# Redesigning a nanobody against a Clostridium phosphotransferase component

Our target is the lichenan-specific phosphotransferase enzyme IIA component from Clostridium.

Target sequence: MEETVLNLIMHTGEARMYAAEAISSAKSNDYIKAKKLIQKANEELGYAHNSQSSIIQGEKEKENNEISLLLMHGEDHLMTVMLFIDIAREIVEVYEKFSNI

Starting nanobody, numbered sequentially along the chain: QVQLQESGGGLVQAGGSLRLSCAASGRTSSTNEMGWFRQAPGTEREFVAAILWRYEATYYADSVKGRFTISIDKAKNTVYLQMNSLKPEDTAVYYCAATNGYDLLLDADYWGQGTQVTVSS

In silico complex, binder last:
């Protein structure tokens, strides 16, 4: 359980870092690098989601089905990172469009 | 809305293989995740496998890990479940599910009608 939570935190952090680097690369007109960094962010999000699914399944096996602070915190990490990746992808597209003006 | 249509169920001997398909139609552009659940008689519906659509990331229930593989064909809006090394315990109705949310295990918005898989010894 503790290792699964650490993996969740690590992978959401890595995904956020790659998405931020993708934005920075787009600001520097390196759109090929920016798109590769978005792909790396997607991979890390998948690993984070896999860790969260283990937490959810563990919580469902409890008799009283109480939602734990850990489960809620994990979902907050996933939601935040998914949104950031989606917005970062849009920002990269905007910078690329500006290069054609 | 989204409609899900499963196919590929049937009768198979233990140790055999089946491939399930789930075709999605309708307003599928908002779907973030698709996957498979199953239900045997007298049991609760249980998670089998899922895939995050935009990211193609997969995850599995421990009971099927290493034997089942989930995949997608984005051009056909179709998700597949390749089931290998089947056991009598895998006998169930298999349901395709999808969500516009971010976690299929917490919030499944759409369900198919189910397809029967029977594994005989």
């Amino acid at each position: 359980m503790e290792e699964t939570v650490l993996n969740l935190i690590m992978h959401t952090g890595e995904a956020r870092m790659y998405a931020a680097e993708a934005i920075s690369s787009a600001k520097s007109n390196d759109y090929i690098k920016a798109k590769k960094l978005i792909q790396k962010a997607n991979e890390e999000l998948g690993y984070a989601h896999n860790s969260q699914s283990s937490i959810i399944q563990g919580e469902k096996e409890k008799e009283n089905n109480e939602i734990s602070l850990l489960l809620m915190h994990g979902e907050d990490h996933l939601m935040t990172v998914m949104l950031f990746i989606d917005i970062a992808r849009e920002i990269v597209e905007v910078y690329e469009k500006f290069s054609n003006i | 809305q989204v409609q899900l249509q499963e196919s590929g169920g049937g009768l198979v001997q233990a140790g055999g293989s089946l491939r399930l398909s789930c075709a999605a139609s309708g307003r599928t552009s908002s779907t973030n995740e698709m996957g498979w659940f199953r239900q045997a008689p007298g049991t609760e519906r249980e998670f089998v496998a899922a895939i995050l659509w935009r990211y193609e990331a997969t995850y599995y229930a421990d009971s099927v890990k290493g034997r089942f593989t989930i995949s997608i064909d984005k051009a056909k809006n179709t998700v597949y479940l390749q089931m290998n090394s089947l056991k009598p315990e895998d006998t169930a109705v298999y349901y395709c599910a999808a969500t516009n949310g971010y976690d299929l295990l917490l919030d499944a918005d759409y369900w198919g009608q189910g397809t029967q898989v029977t594994v005989s010894s």

Every structure and outcome here is computed rather than measured, with each effect judged from a predicted interface.

## 1. Arg54→Ser and Leu106→Tyr

We begin with Arg54→Ser in the binder's CDR2 and Leu106→Tyr in CDR3, a pair expected to hurt. Arg54 forms a salt bridge with the target's Asp86, and Leu106 rests against its Ile56 and Glu75. Serine gives up the charge and tyrosine adds bulk, but without a reliable model of this complex we cannot blame either.

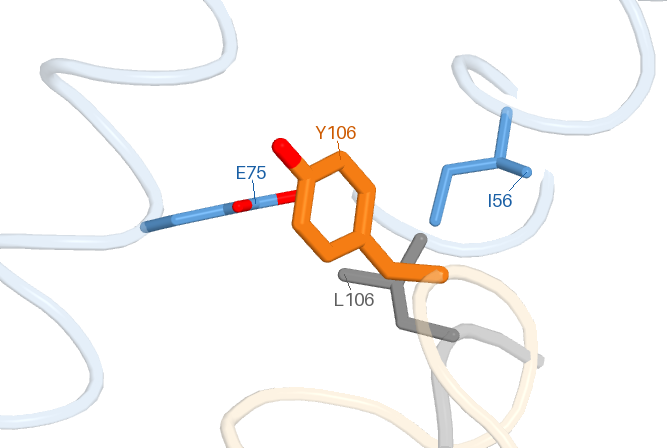
Leu106→Tyr beside target Ile56 and Glu75, with the old side chain gray, the new one orange and target residues blue. In every panel, a dashed line is a polar contact in that particular model; the text counts only contacts that most of the models share.

## 2. Thr58→Val

With Thr58→Val in CDR2, the modelled interaction gets stronger, giving us a new baseline. Threonine has no consistent target contact, and the similarly shaped, nonpolar valine only grazes the target's Gly46. So little contact hardly explains the gain.

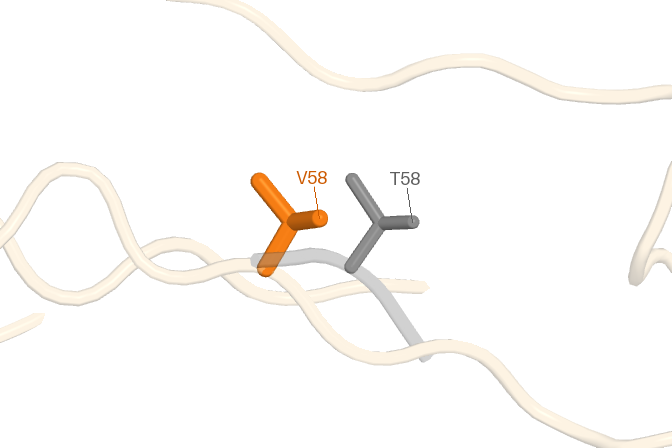
Thr58→Val, with no target residue near enough to draw.

## 3. Thr31→Ile and Asp103→Asn

Combining Thr31→Ile in CDR1 with Asp103→Asn in CDR3 is disfavored by the calculation. Thr31 makes no lasting contact, while Asp103 lies against the target's Glu75, negative beside negative. Asparagine should relieve that repulsion, yet no dependable binding geometry emerges, and the cause stays open.

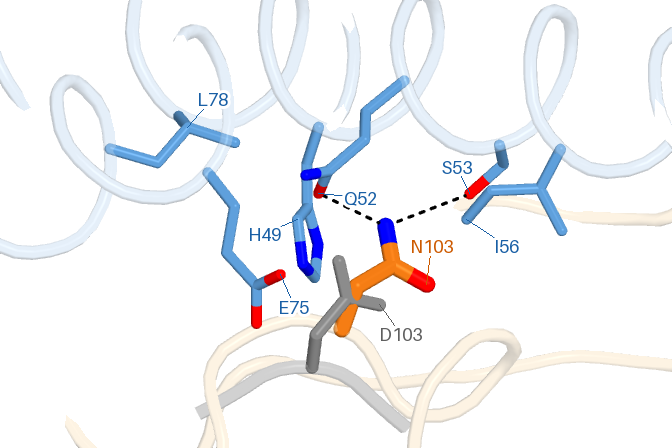
Asp103→Asn among target His49, Gln52, Ser53, Ile56 and Glu75.

## 4. Asp103→Asn and Leu106→Gln

Now pair Asp103→Asn with Leu106→Gln, and predicted binding is essentially unchanged. Asn103 hydrogen-bonds to the target's His49, Gln52 and Ser53, while Gln106 keeps the Ile56 contact and bonds to Glu75. However, binder Tyr55 and Tyr60 lose backbone hydrogen bonds, perhaps offsetting those gains. We keep the baseline.

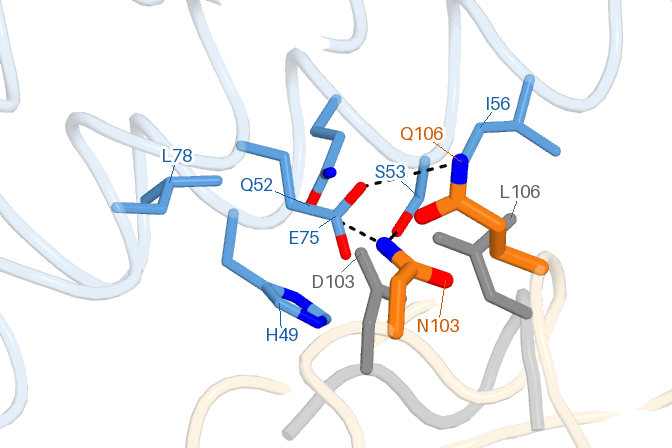
Asp103→Asn and Leu106→Gln near target His49, Gln52, Ser53, Ile56 and Glu75.

## 5. Tyr102→Leu

Tyr102→Leu in CDR3 is predicted to destabilize the complex. The tyrosine lies on a hydrophobic patch, the target's Met79 and Met82. Leucine seems chemically reasonable there, but in this setting its placement is too uncertain to interpret.

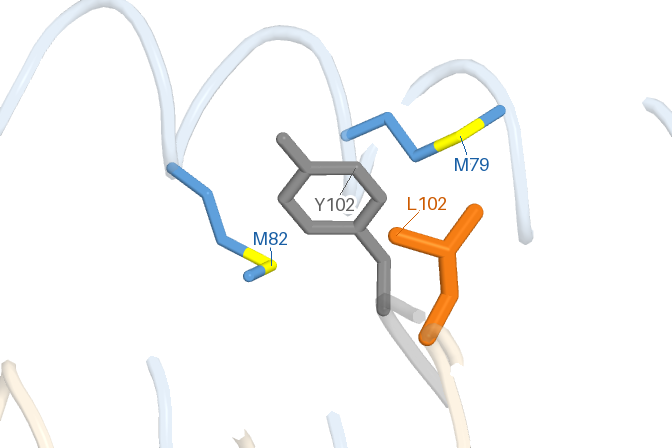
Tyr102→Leu facing target Met79 and Met82.

## 6. Val58→Pro and Leu106→Gln

The variant with Val58→Pro and Leu106→Gln is expected to be a weaker binder. Proline constrains the backbone at the interface's edge, and glutamine makes the side chain beside target Ile56 and Glu75 polar. The model settles on no convincing arrangement, so contacts offer no explanation.

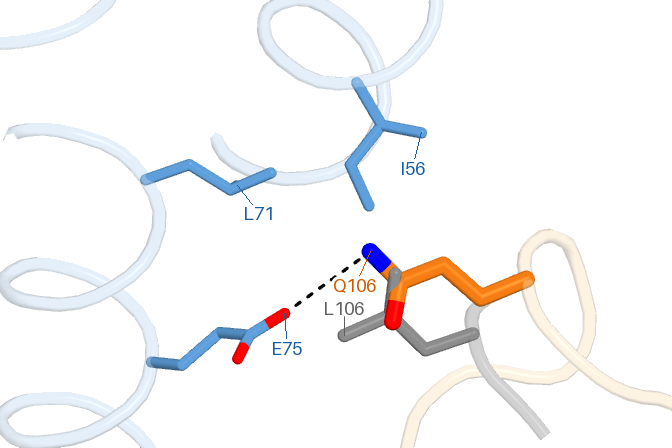
Leu106→Gln near target Ile56, Leu71 and Glu75.

## 7. Tyr59→Gln and Asp103→Asn

Next come Tyr59→Gln in CDR2 and Asp103→Asn, together favored by the calculation and carried forward. Gln59 trades the ring's packing on target His49, Asn50 and Ser53 for a hydrogen bond to Ser53. Asn103 leaves Glu75, bonds to Gln52 and Ser53, and nestles against His49 and Ile56. Neutral amides plausibly suit this polar stretch of helix, though this variant cannot divide the credit.

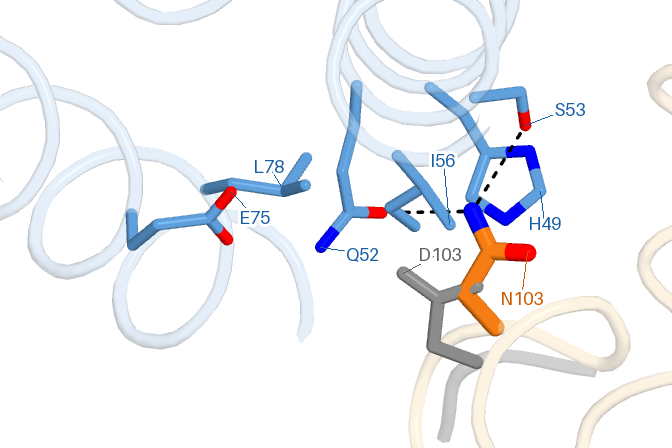
Asp103→Asn alongside target His49, Gln52, Ser53, Ile56 and Glu75.

## 8. Leu106→Gln

On its own, Leu106→Gln is expected to help, and it joins the baseline. Both side chains touch the target's Ile56, so the contacts show no clear cause. Glutamine may simply be more comfortable with polar Gln52 and Glu75 nearby.

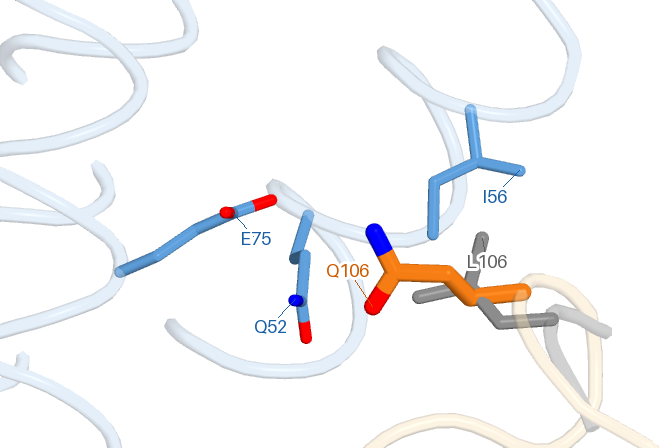
Leu106→Gln near target Gln52, Ile56 and Glu75.

## 9. Tyr102→Lys

With Tyr102→Lys, the modelled interaction gets much weaker. Lysine reaches the target's Glu75 without forming a salt bridge and keeps Met79, but loses Met82 and the backbone hydrogen bond to His49. A charged tip probably suits this greasy patch poorly.

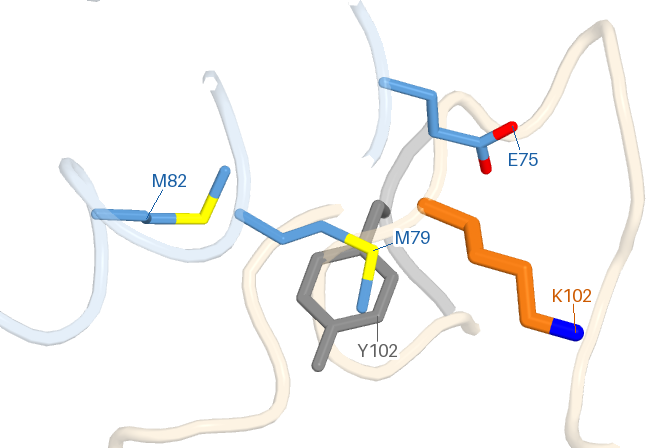
Tyr102→Lys beside target Glu75, Met79 and Met82.

## 10. Asn103→Asp

What about reversing an earlier mutation? Asn103→Asp is strongly disfavored. Asparagine engages the target's His49, Gln52, Ser53 and Ile56, whereas aspartate holds only Ser53. This variant isolates position 103, and the likely lesson is that the site wants an uncharged side chain that can donate hydrogen bonds as well as accept them.

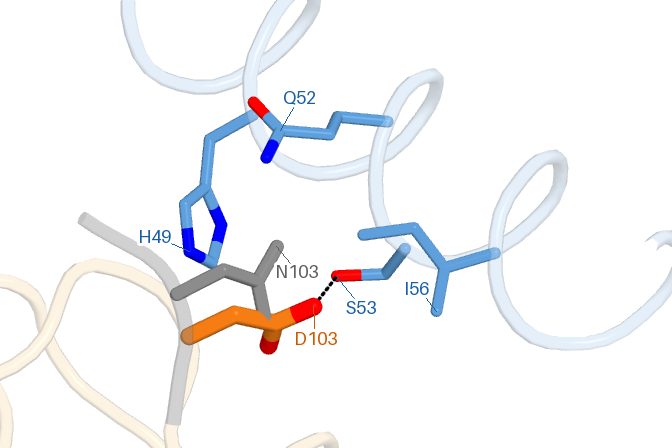
Asn103→Asp among target His49, Gln52, Ser53 and Ile56.

## 11. Val58→Pro

Val58→Pro alone is predicted to stabilize the complex, so we keep it. Either residue merely brushes the target's Asn50. Elsewhere, binder Tyr55 gains packing on Asp86, while Tyr102 loses its backbone bond to His49, suggesting an indirect effect through loop shape. Notice that the mutations disfavored together in variant 6 have each been favored on a later baseline.

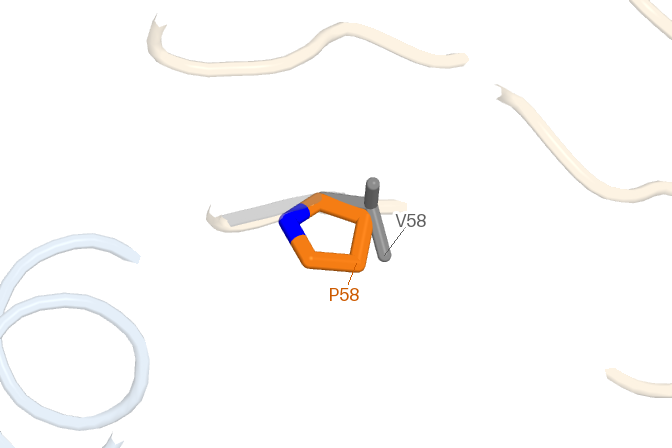
Val58→Pro, with no target residue within drawing distance.

## 12. Asn103→Asp and Gln106→Arg

Asn103→Asp together with Gln106→Arg is expected to hurt. Arg106 keeps the target's Ile56 and adds a salt bridge to Glu75. Asp103 retains hydrogen bonds to Gln52 and Ser53 but loses asparagine's packing. Given variant 10, aspartate is the likelier culprit, and arginine's own effect is unknown.

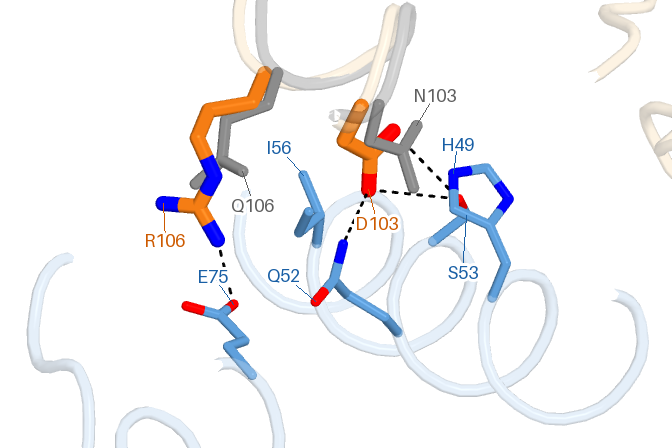
Asn103→Asp and Gln106→Arg near target His49, Gln52, Ser53, Ile56 and Glu75.

## 13. Leu52→Arg and Ala57→Ser

Here CDR2 takes Leu52→Arg and Ala57→Ser, and we expect a far weaker binder. Leu52 sits against the target's His49, and Ala57 just skims Asn42 and Gly46. A long, charged arginine may be hard to accommodate, but with no trustworthy model and two mutations, that remains a guess.

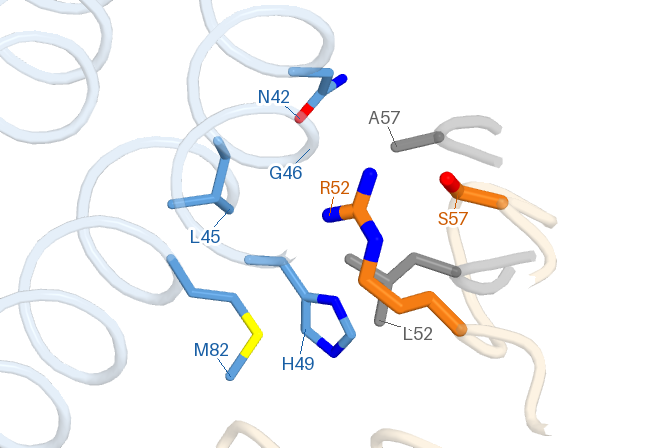
Leu52→Arg and Ala57→Ser facing target Asn42, Leu45, Gly46, His49 and Met82.

## 14. Leu105→Ile

Leu105→Ile in CDR3 makes little predicted difference, and leucine stays. Isoleucine keeps the target's Gln57, loses Ser53 and gains a backbone hydrogen bond to Lys60. This looks like an even trade between similar hydrophobic residues.

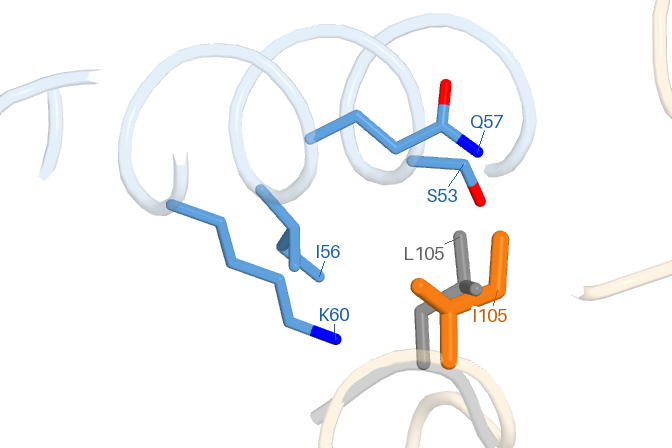
Leu105→Ile along target Ser53, Ile56, Gln57 and Lys60.

## 15. Leu52→Val and Tyr55→Ile

Leu52→Val with Tyr55→Ile, both in CDR2, is predicted to destabilize the complex severely. Valine still touches the target's His49. Tyr55, however, spans Asn42, Leu45, Met82, Ile85 and Asp86, hydrogen-bonding to Asp86 and the Met82 backbone, while isoleucine keeps only Asn42 and Leu45. Losing the ring and hydroxyl is the probable cause, although valine may contribute.

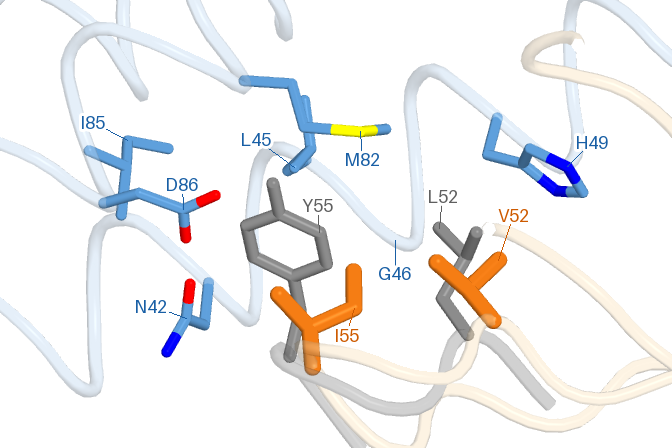
Leu52→Val and Tyr55→Ile against target Asn42, Leu45, His49, Met82, Ile85 and Asp86.

## 16. Tyr102→Leu and Asp107→Ser

With Tyr102→Leu and Asp107→Ser in CDR3, the modelled interaction gets stronger, and both enter the baseline. Leucine keeps the target's methionines, adds Gln52, Glu75 and Leu78, and restores the backbone bond to His49. Neither residue at binder position 107 makes steady target contact. Remember that leucine was disfavored in variant 5: its fit may depend on Ser107, on the intervening mutations, or on both.

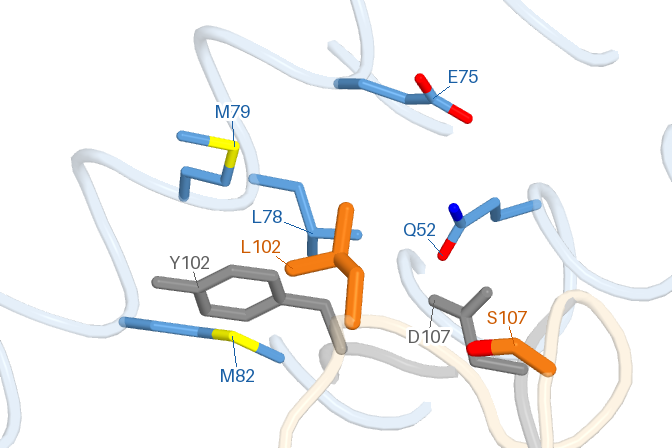
Tyr102→Leu and Asp107→Ser, shown with target Gln52, Glu75, Leu78, Met79 and Met82.

## 17. Arg54→Tyr and Leu102→Ile

The calculation disfavors Arg54→Tyr combined with Leu102→Ile. Tyr54 preserves a backbone hydrogen bond to the target's Arg89 but forfeits the Asp86 salt bridge. Isoleucine, branching closer to the backbone, holds the methionines but lets go of Gln52, Glu75 and Leu78. Either loss could be responsible.

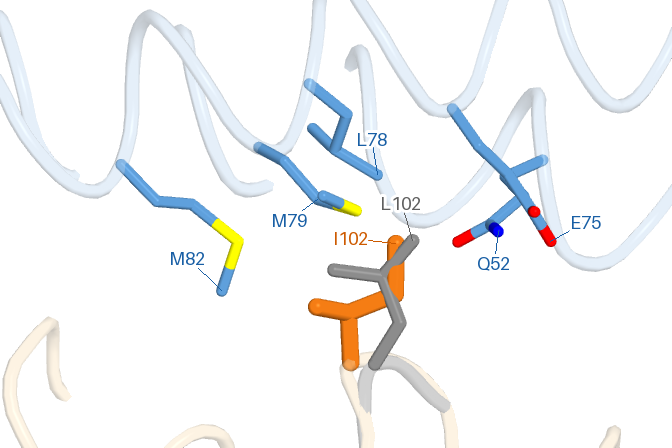
Leu102→Ile near target Gln52, Glu75, Leu78, Met79 and Met82.

## 18. Pro58→Ser and Leu105→His

Pro58→Ser with Leu105→His is expected to hurt badly. Serine frees the backbone that proline constrained, and histidine puts a polar ring where leucine lies along the target's Ser53, Ile56 and Gln57. The predicted complex is too uncertain to show which matters.

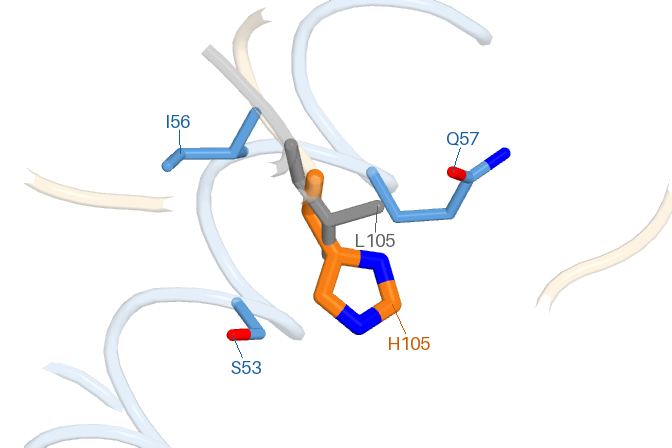
Leu105→His beside target Ser53, Ile56 and Gln57.

## 19. Leu102→Phe and Gln106→Phe

Leu102→Phe and Gln106→Phe give what is expected to be a weaker binder. Phe102 keeps only the target's methionines, and Phe106 touches Ile56 but cannot make glutamine's hydrogen bonds to Gln52 and Glu75. The larger rings apparently replace neither leucine's fit nor glutamine's polarity.

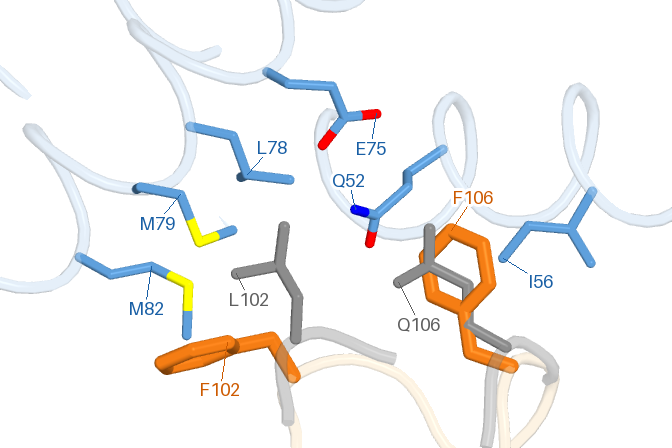
Leu102→Phe and Gln106→Phe among target Gln52, Ile56, Glu75, Leu78, Met79 and Met82.

## What this target wants from a binder

The best design is variant 16, carrying Thr58→Pro, Tyr59→Gln, Tyr102→Leu, Asp103→Asn, Leu106→Gln and Asp107→Ser. It is predicted to bind far more strongly than the starting nanobody, with a confidently modelled interface.

Its sequence is: QVQLQESGGGLVQAGGSLRLSCAASGRTSSTNEMGWFRQAPGTEREFVAAILWRYEAPQYADSVKGRFTISIDKAKNTVYLQMNSLKPEDTAVYYCAATNGLNLLQSADYWGQGTQVTVSS

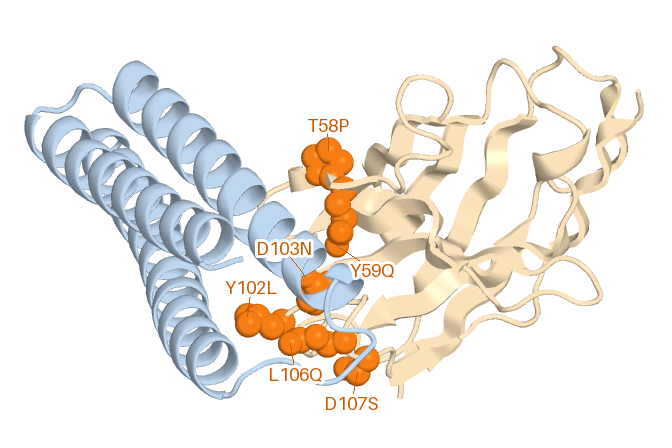
The final complex, with the target pale blue, the binder pale orange and side chains differing from the start as orange spheres.

The predictions favor a binder that matches the hydrophobic and polar parts of this helical surface. In CDR2, that means a hydroxyl-bearing ring at 55 reaching from the target's Leu45 to Asp86, arginine at 54 pairing with Asp86, and leucine at 52 against His49 and Met82. Proline at 58 seems to help indirectly.

In CDR3, they favor leucine at 102 on the target's Leu78, Met79 and Met82, at least alongside Ser107 in this design, and leucine or isoleucine at 105. Neutral amides at binder positions 59, 103 and 106 supply hydrogen bonds across the target's His49, Gln52, Ser53 and Glu75.

The clearest things to avoid are aspartate at 103 and lysine at 102. Replacing Arg54 or Tyr55 also looks risky, though each was changed only alongside another mutation. And because the same mutation can fare differently on different baselines, these predicted preferences are best judged in the design that will carry them.